Reshaping a nanobody against a helical HPt domain

How does a binder grip a surface that is both greasy and charged? The site on this HPt domain-containing protein from Thioclava sp. SK-1 is built from helices, where valines and a tryptophan lie among acidic side chains. Covering nonpolar groups releases water, which is favorable, but burying a carboxylate without a polar partner is costly.

The target sequence is: MRCEETVRIDSDRIVALYSQMGQHAAERLMSKAIEDLAVQMVAVDVAIREGRQEAFGRAIDTLIPLATQVGMSKLVRIAQDLRAAVAAQDAVARDALLARLVRIGDRSLSEVWGIQDMSL

The starting nanobody (VHH) is: EVQLVESGGGLVQAGGSLRLSCAASGSIANSALVGWYRQAPGKQRVVVASITYFGITFYSNSVKGRFTISRDNAKNTVYLQMNSLKPEDTAVYYCWLLSVSRQRYWGQGTQVTVSS

Modelled complex:
């Protein structure tokens, strides 16, 4: 029985990034993007729980490009849906999508860290 | 501002265990990442383990299966349980925290020495 939603990382985008920039520069960029994603995940969660719409807008608009850069396509889709639910003032959809964002975001970060290899 | 103080380092024989603690002077509950880095003599500081705000853990390949990171937000403390220690684990171990305001904090370091 499968109860866990799988995550998929676009490894072709990650490989393309390494090929374009070289290993050293790509590793620095990926490391910074991963840290920024972790920060924005917290910022989204806090902004929704505290009802801070402008802070939410800044966090989600920062999260989406970061997630795109590192190939987290499922996280991008969930983040876009969450932004739409907030804009529509749909609290039921918002709360469901936030829970999904947190779970998929953490799983996506774990997968990207595994791909990058912590031999840094 | 957060101050981080490590403890639990020392001298241990290969195959032994140590538990490192990192006490924070302020709340770690809203930290984006907390973790441990180590620096062996003459080498760069490298990541050992980290744990996210939501509780997902990461380990470098060299320690996976032997080390366990955990956090106790009520005590503002981060732990690193180190088992099956090897001489190559010899290093200064630093606690590290990244806040939601993107500020980075480092502890002073604690020495771990693993003898053959």
């Amino acid at each position: 029985m499968r109860c866990e939603e799988t995550v998929r990382i676009d490894s072709d985008r990650i490989v393309a990034l390494y090929s374009q920039m070289g290993q050293h520069a790509a590793e620095r960029l990926m490391s910074k993007a991963i840290e920024d994603l972790a920060v924005q995940m917290v910022a989204v969660d806090v902004a929704i729980r505290e009802g801070r719409q402008e802070a939410f807008g800044r966090a989600i608009d920062t999260l989406i490009p970061l997630a795109t850069q590192v190939g987290m396509s499922k996280l991008v889709r969930i983040a876009q849906d969450l932004r739409a639910a907030v804009a529509a003032q749909d609290a039921v959809a918002r709360d469901a999508l936030l829970a999904r964002l947190v779970r998929i975001g953490d799983r996506s970060l774990s997968e990207v860290w595994g791909i990058q290899d912590m031999s840094l | 501002e957060v101050q981080l103080v490590e403890s639990g380092g020392g001298l241990v024989q290969a195959g032994g265990s140590l538990r490192l603690s990192c006490a924070a002077s302020g709340s770690i509950a809203n930290s984006a990442l907390v973790g441990w880095y180590r620096q062996a003599p003459g080498k760069q500081r490298v990541v050992v383990a980290s744990i996210t705000y939501f509780g997902i853990t990461f380990y470098s390949n060299s320690v996976k299966g032997r080390f366990t990171i955990s956090r106790d937000n009520a005590k503002n403390t981060v732990y690193l349980q180190m088992n099956s220690l090897k001489p190559e684990d010899t290093a200064v171990y630093y606690c590290w925290l990244l806040s939601v305001s993107r500020q980075r904090y480092w502890g002073q370091g604690t020495q771990v020495t693993v003898s053959s």

Residues are numbered sequentially along each chain, without an antibody numbering scheme. All structures, and all verdicts on whether a swap strengthens, weakens or maintains binding, come from computation rather than measurement. Each round makes swaps in the current lead, initially the starting nanobody, and is compared with it.

Round 1 makes L98F and R102V in CDR3. Leu98 packs against the target's Glu35 and Val39, while Arg102 leans on Val39 and forms a salt bridge with the target's Asp36. Predicted affinity falls sharply, and the start remains the lead. The model cannot place the variant with confidence. An oversized ring or the missing charge pair could be responsible, but paired swaps cannot be judged separately.

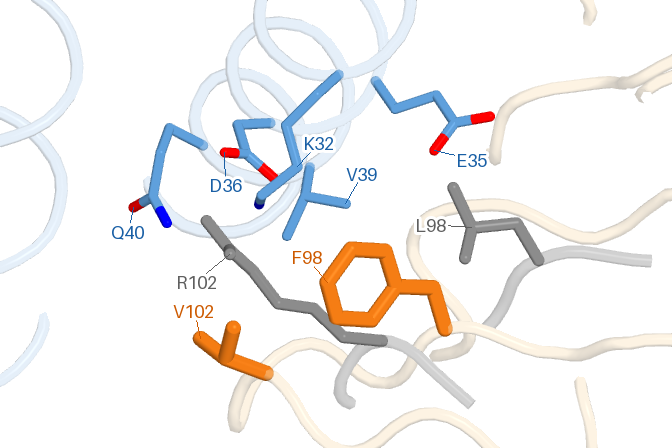
L98F and R102V near the target's Glu35, Asp36 and Val39, with old side chains gray, new ones orange and target residues blue. Only one of the repeated predictions is pictured each time, with dashes for its possible hydrogen bonds; the description keeps to bonds found in a majority of the models.

Round 2 combines L33A in CDR1 with F58L in CDR2. Both old residues rest on the target's Trp113, and Leu33 also meets its Ala38. The pair is expected to reduce affinity and is dropped. Leu58 reaches the target's Ser110 and Trp113, but Ala33 makes no lasting contact, and the binder's Phe54 loses its packing on the target's Asp106. The smaller side chains probably cover less of the surface.

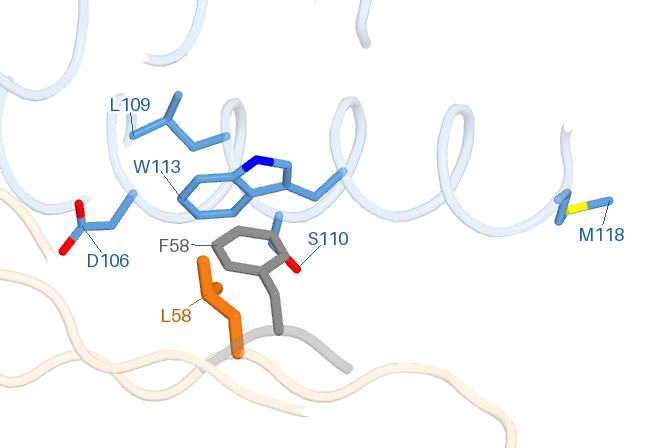
F58L beside the target's Leu109, Ser110 and Trp113.

Round 3 tries A32P in CDR1 and R102G in CDR3. Ala32 touches the target's Val39, as does Arg102 alongside its salt bridge. Predicted affinity rises, and this design becomes the current lead. Pro32 spreads across the target's Ala38, Val39 and Val42, while Gly102 only grazes Val39. Proline's compact, rigid ring may suit this nonpolar patch. The gain comes despite losing both the salt bridge and a hydrogen bond from the binder's Tyr53 to the target's Arg49, so neither appears essential.

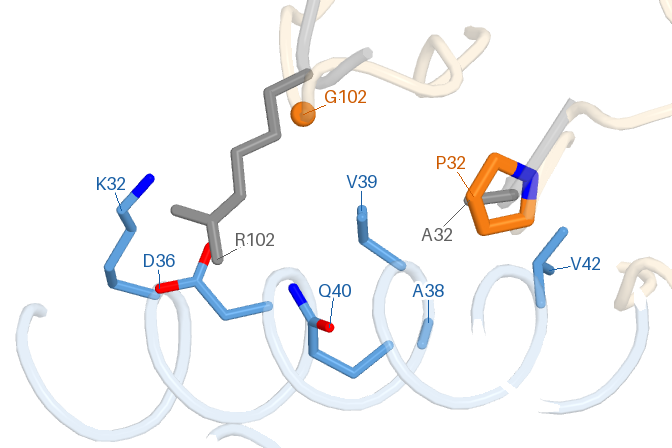
A32P and R102G with the target's Asp36, Ala38, Val39 and Val42.

Round 4 introduces F58E and L98Y. Phe58 now lies against the target's Leu109, Ser110 and Trp113, and Leu98 against its Glu35 and Val39. The result is far inferior by the score and is discarded. No reliable binding arrangement emerges. Glutamate would bring charge onto a largely nonpolar patch, and tyrosine, like phenylalanine earlier, may be too bulky at 98.

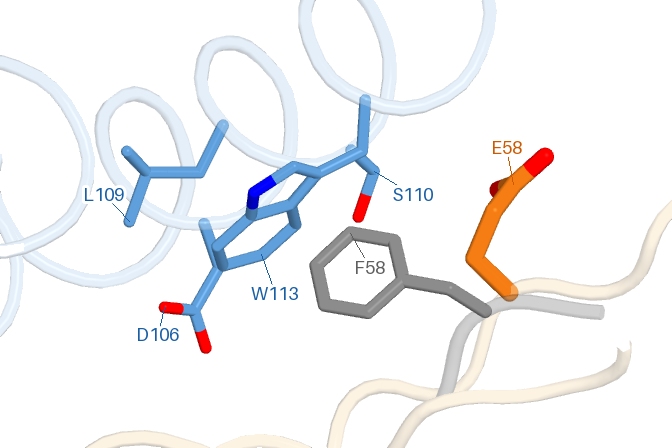
F58E near the target's Leu109, Ser110 and Trp113.

Round 5 pairs N30G in CDR1 with F58M. Asn30 just brushes the target's Val42, and Phe58 covers its Leu109, Ser110 and Trp113. The combination is predicted to be helpful and takes over as the current lead. Met58 keeps those partners, and Gly30 stays marginal. Elsewhere, the binder's Val47, Phe54 and Trp96 gain packing on the target's Trp113, Val42 and Glu35, respectively, although Tyr53 lets go of the target's Asp45. A flexible methionine or glycine may let the surfaces settle together.

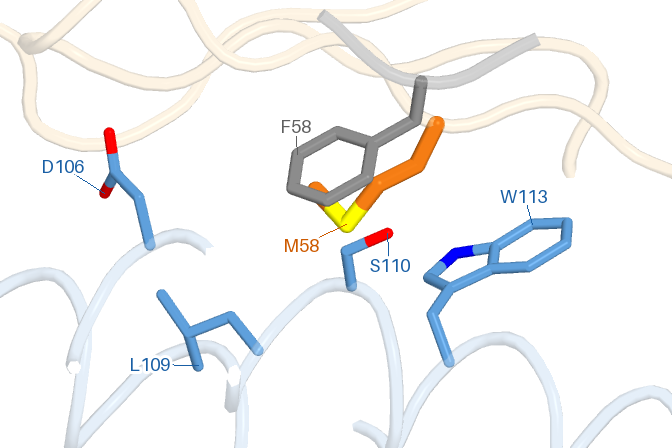
F58M against the target's Leu109, Ser110 and Trp113.

Round 6 tests P32L and Y53Q. Pro32 sits on the target's Ala38, Val39 and Val42, and Tyr53, in CDR2, shares Val42. A large drop in predicted affinity follows, leaving the lead unchanged. The position of the binder becomes uncertain. Leucine may overfill the space that proline occupies, while glutamine gives up an aromatic face.

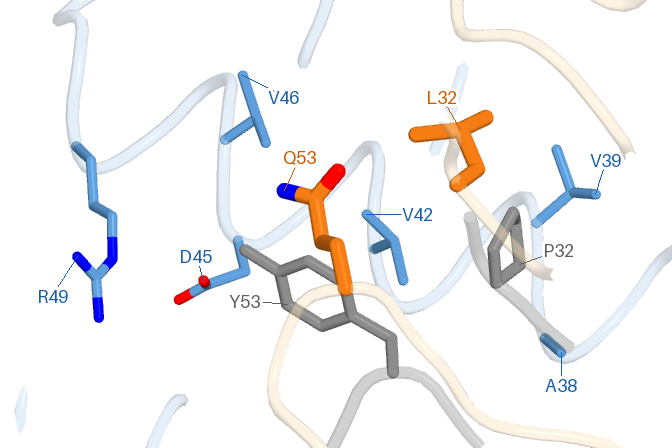
P32L and Y53Q around the target's Ala38, Val39 and Val42.

In round 7 the swaps are L33V, T52I and L98I. Leu33 skims the target's Glu35 and Ala38, Thr52 in CDR2 hydrogen-bonds to its Asp106, and Leu98 packs on its Glu35 and Val39. Together they are predicted to be very harmful and are set aside. Val33 now meets Glu35, Ile52 meets Ala38, and Ile98 retains only Val39. New hydrogen bonds from the binder's framework suggest a shifted pose. Isoleucine cannot replace threonine's hydroxyl as a partner for Asp106, which may contribute.

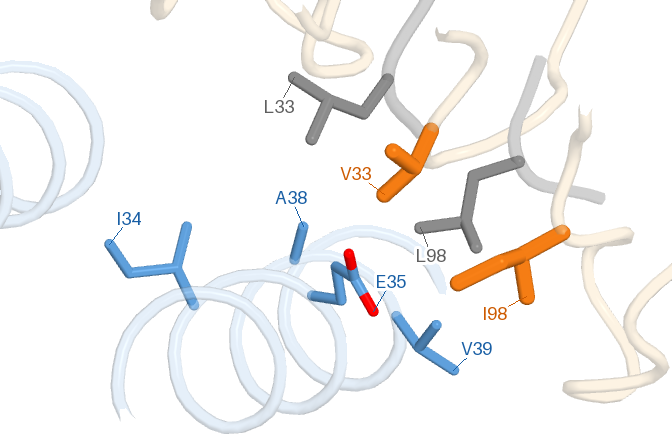
L98I and L33V near the target's Glu35, Ala38 and Val39.

Round 8 makes F54D and Y59N in CDR2. Phe54 nestles among the target's Met41, Val42, Asp45, Val102 and Asp106, whereas Tyr59 lightly touches its Trp113 and Asp117. Predicted affinity falls, so neither swap is kept. Asp54 loses the ring's packing and sits close to the like charge of Asp106, while Asn59 remains peripheral. Lost nonpolar contact and repulsion are both plausible causes.

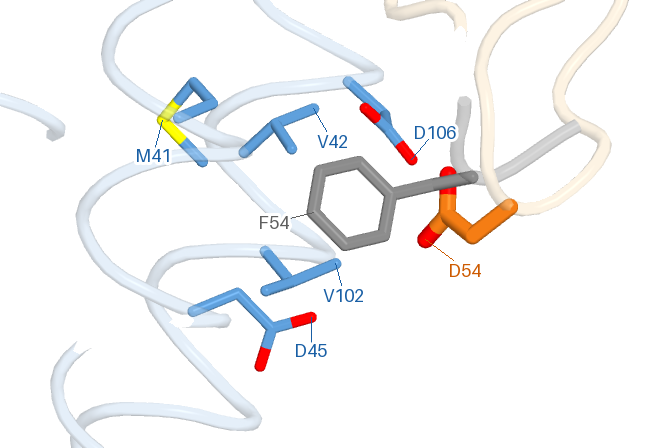
F54D among the target's Met41, Val42, Asp45, Val102 and Asp106.

Round 9 brings Y53N and Y59R. Tyr53 rests on the target's Val42, and Tyr59 sits at the fringe of its Trp113 and Asp117. This variant is inferior by the score, and the current lead stands. Asn53 still packs on Val42 and Arg59 still grazes Trp113, so the contacts do little to explain the loss.

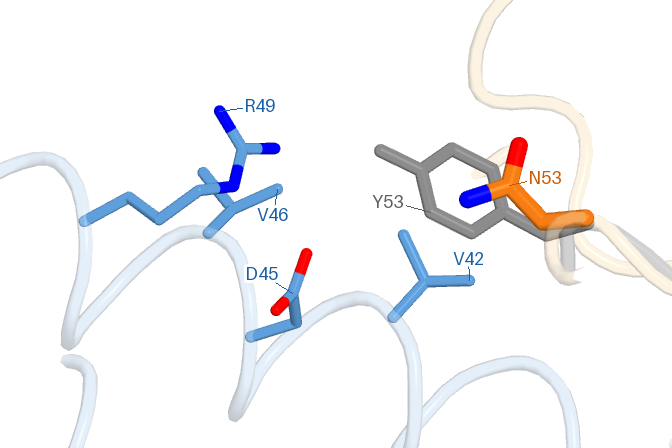
Y53N near the target's Val42, Asp45 and Arg49.

Round 10 combines P32R, L33V and V100N. Pro32 covers the target's Ala38, Val39 and Val42. Leu33 has only faint contact with the target's Glu35 and Ala38, as Val100 in CDR3 does with Val39. The set is expected to reduce affinity greatly and is not retained. The model finds no convincing complex. A long, charged arginine and a polar asparagine both seem poor matches for a patch of small nonpolar residues.

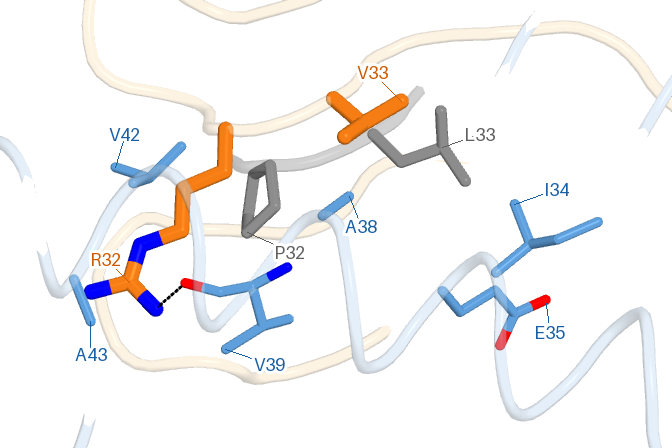
P32R and L33V with the target's Glu35, Ala38, Val39 and Val42.

Round 11 tries P32F and F54K. Pro32 lies over the target's Ala38, Val39 and Val42, and Phe54 in the adjoining pocket lined by its Met41, Val42, Asp45, Val102 and Asp106. Predicted affinity falls steeply, and the lead is unchanged. Again there is no trustworthy pose. Phenylalanine may crowd position 32, and lysine, despite the nearby acids, may be a poor substitute for a ring at 54.

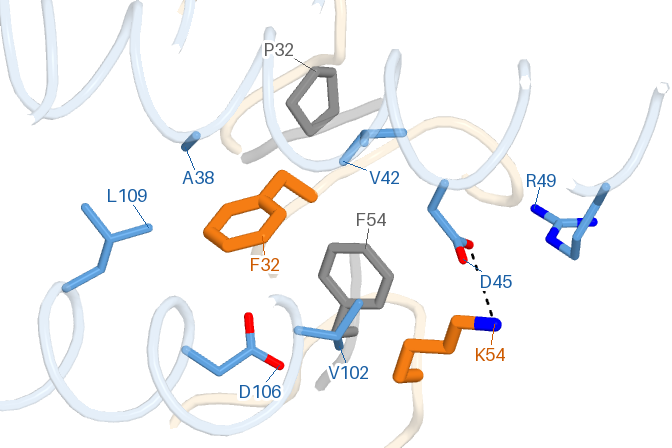
F54K and P32F near the target's Ala38, Val42, Asp45, Val102 and Asp106.

Round 12 makes I56T in CDR2 and Q103N in CDR3. Ile56 presses against the target's Asp106, and Gln103 has no stable partner on the target. The pair is expected to enhance affinity and becomes the current lead. Thr56 keeps the packing and adds a hydrogen bond to Asp106, against which the binder's Thr52 now packs too. Asn103 stays clear of the target. The likeliest explanation is that a hydroxyl satisfies a carboxylate that isoleucine merely covers, though neither swap is tested alone.

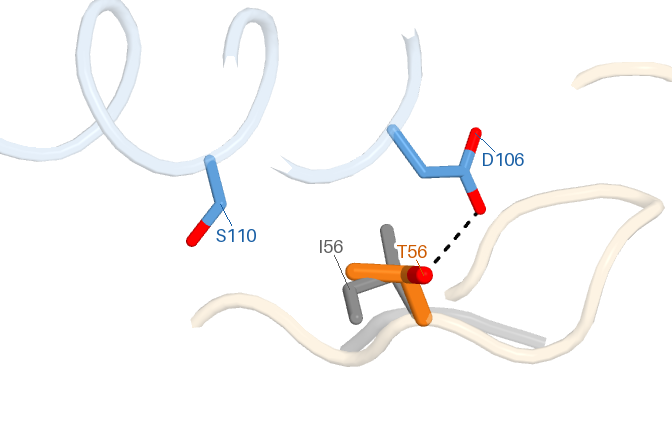
I56T beside the target's Asp106 and Ser110.

Round 13 introduces G30I, T57D and M58S. Gly30 grazes the target's Val42, Thr57 in CDR2 makes no steady contact, and Met58 packs on the target's Ser110 and Trp113. These swaps are predicted to be harmful and are dropped. Ile30 and Asp57 add no contacts, while Ser58 only brushes Ser110. The binder's Leu33 picks up Trp113, but its Phe54 loses Val42. Serine is probably too short to do methionine's job.

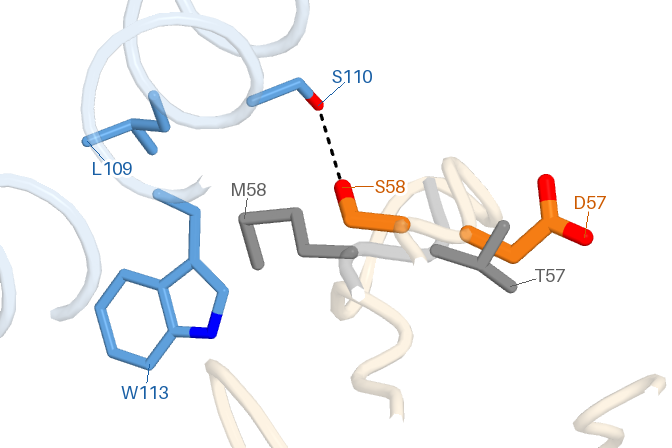
M58S and T57D near the target's Leu109, Ser110 and Trp113.

Round 14 tests L33I and G102D. Leu33 and Gly102 make only glancing contact, with the target's Ala38 and Val39 respectively. Predicted affinity declines, and the current lead holds. Both new residues pack more closely, and Asp102 forms a salt bridge with the target's Lys32. However, Asp102 also lies near the target's Asp36, and the binder's Arg104 comes close to Lys32. These like-charge encounters may outweigh the new attraction.

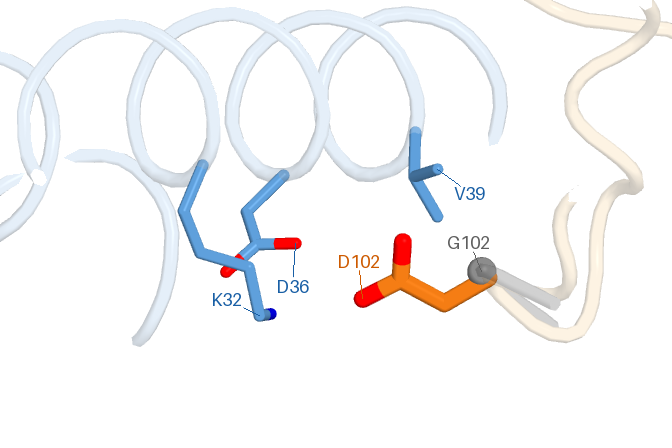
G102D with the target's Lys32, Asp36 and Val39.

Round 15 changes CDR3 with S99D, V100I and R104S. Ser99 and Val100 skim the target's Val39, while Arg104 packs against its Glu35 and forms a salt bridge there. The variant is superior by the score and becomes the current lead. Ile100 reaches the target's Val42, Asp99 stays marginal, and Ser104 leaves the interface. The binder's Ser50 also gains packing on the target's Trp113. Added nonpolar contact may be worth more than the salt bridge, since water competes well for charges at a protein surface.

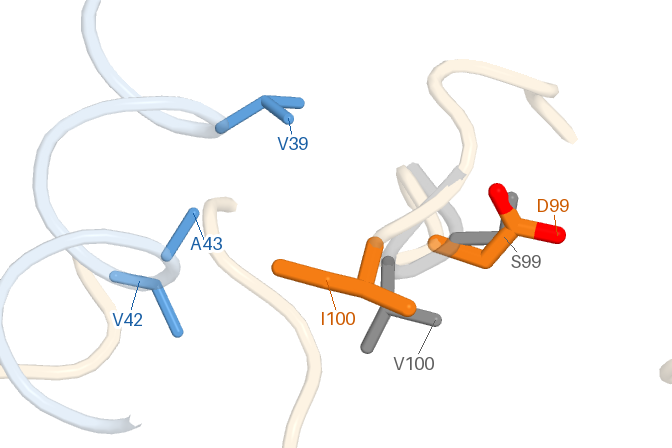
V100I and S99D near the target's Val39, Val42 and Ala43.

Round 16 combines G30S, F54L and I100L. Gly30 brushes the target's Val42, Ile100 packs on it, and Phe54 spans its Met41, Val42, Asp45, Val102 and Asp106. The trio is expected to reduce affinity and is not carried forward. Ser30 changes little, and Leu100 adds the target's Ala43, but Leu54 keeps only Val102 and Asp106. Being nonpolar seems insufficient at 54 without the ring's breadth.

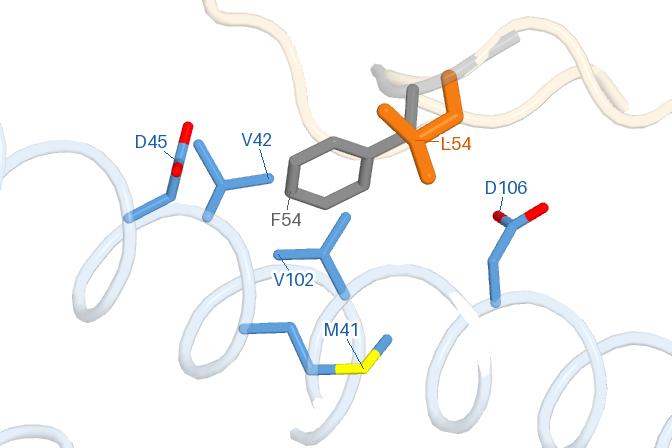
F54L among the target's Met41, Val42, Asp45, Val102 and Asp106.

Round 17 pairs P32S with W96R in CDR3. Pro32 contacts the target's Ala38, Val39 and Val42, and Trp96 lies against its Glu35. Predicted affinity falls, so the lead stays. Arg96 forms a salt bridge with Glu35, but Ser32 holds only Val39, and the binder's Ser50 loses a hydrogen bond to the target's Trp113. The charge pair, even with new hydrogen bonds elsewhere, apparently fails to repay these losses.

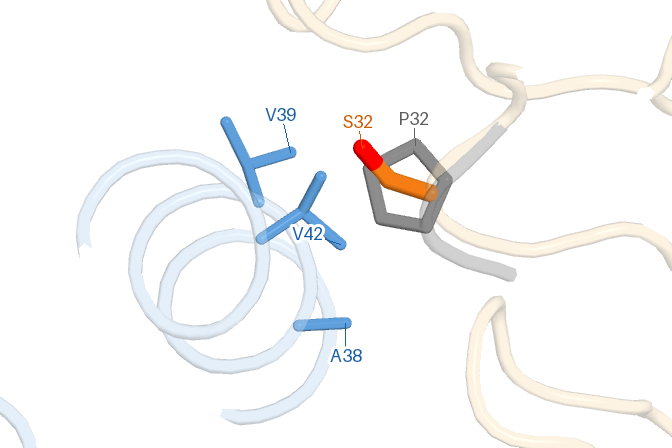
P32S beside the target's Ala38, Val39 and Val42.

Round 18 makes P32S together with G55Y in CDR2. Pro32 has the same partners as before, and Gly55 lightly touches the target's Asp106. The pair is predicted to be harmful and is discarded. Ser32 meets the target's Ala38 and Val39 but misses Val42, and Tyr55 finds no steady contact. Both serine variants lose Val42, which points toward proline's coverage, although replacing glycine could also strain CDR2.

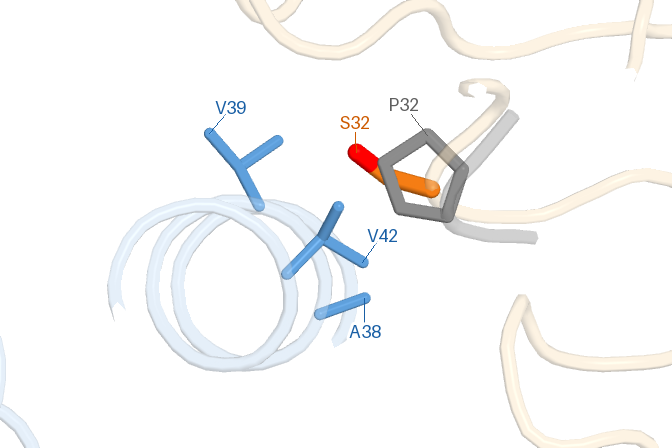
P32S with the target's Ala38, Val39 and Val42.

Round 19 tries F54R and I100V. Phe54 fills its pocket between the target's Met41, Val42, Asp45, Val102 and Asp106, and Ile100 rests on Val42. The result is inferior by the score, and the current lead is retained. Arg54 packs only on Val102 and Asp106, with no salt bridge to either nearby aspartate, and Val100 barely reaches the target. Both swaps thin the packing around Val42, a likely cause.

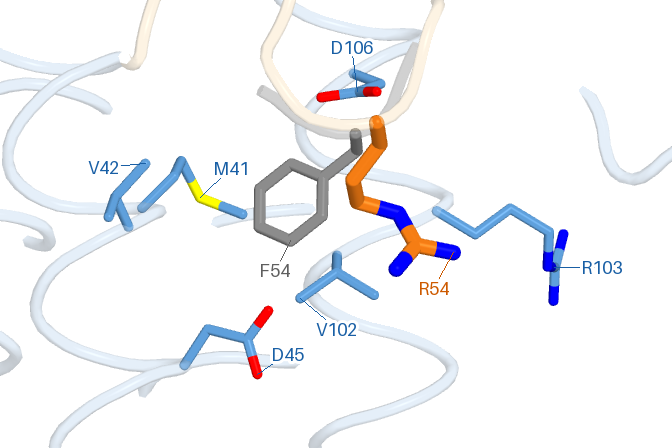
F54R among the target's Met41, Val42, Asp45, Val102 and Asp106.

The best design overall is the lead from round 15, carrying N30G, A32P, I56T, F58M, S99D, V100I, R102G, Q103N and R104S. Its predicted affinity is far above that of the start, and its interface is modelled with confidence.

Its sequence is: EVQLVESGGGLVQAGGSLRLSCAASGSIAGSPLVGWYRQAPGKQRVVVASITYFGTTMYSNSVKGRFTISRDNAKNTVYLQMNSLKPEDTAVYYCWLLDISGNSYWGQGTQVTVSS

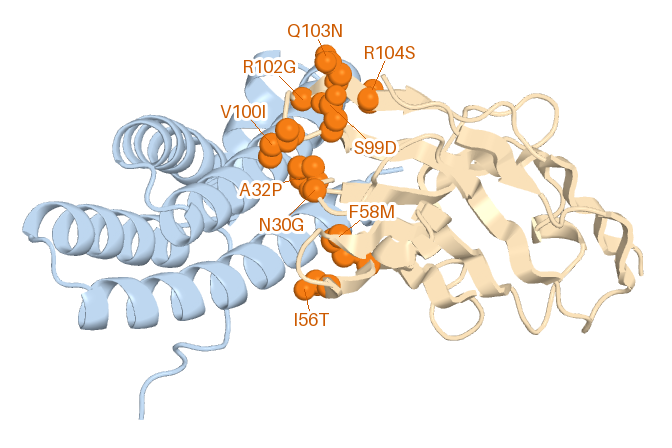
The whole final complex, with the target pale blue, the binder pale orange and side chains that differ from the start as orange spheres.

What does this target want? Because swaps always come in groups, preferences at single positions are inferences, but the predictions favor close nonpolar packing. On the helix carrying the target's Ala38, Val39 and Val42, they favor a compact proline at binder position 32, an isoleucine reaching Val42 from 100, and Leu98 and Trp96 alongside the target's Glu35. A broad phenylalanine at 54 fills the pocket between the target's Met41 and Val102, with Tyr53 beside it, covering Val42 and hydrogen-bonding to the target's Arg49.

Around the target's Trp113, the predictions favor a long, nonpolar methionine at 58, supported by the binder's Val47 and Ser50. The target's Asp106 is best met by neutral hydroxyls from Thr52 and Thr56, and the binder's Asn61 adds a backbone hydrogen bond with the target's Asp117.

The predictions disfavor large side chains or serine at 32, aromatic rings at 98, charged or smaller residues at 54, and short or acidic ones at 58. They also give little reason to trade packing for salt bridges: the best design does without both of its original ones, and the variants that gain new ones rank below their leads.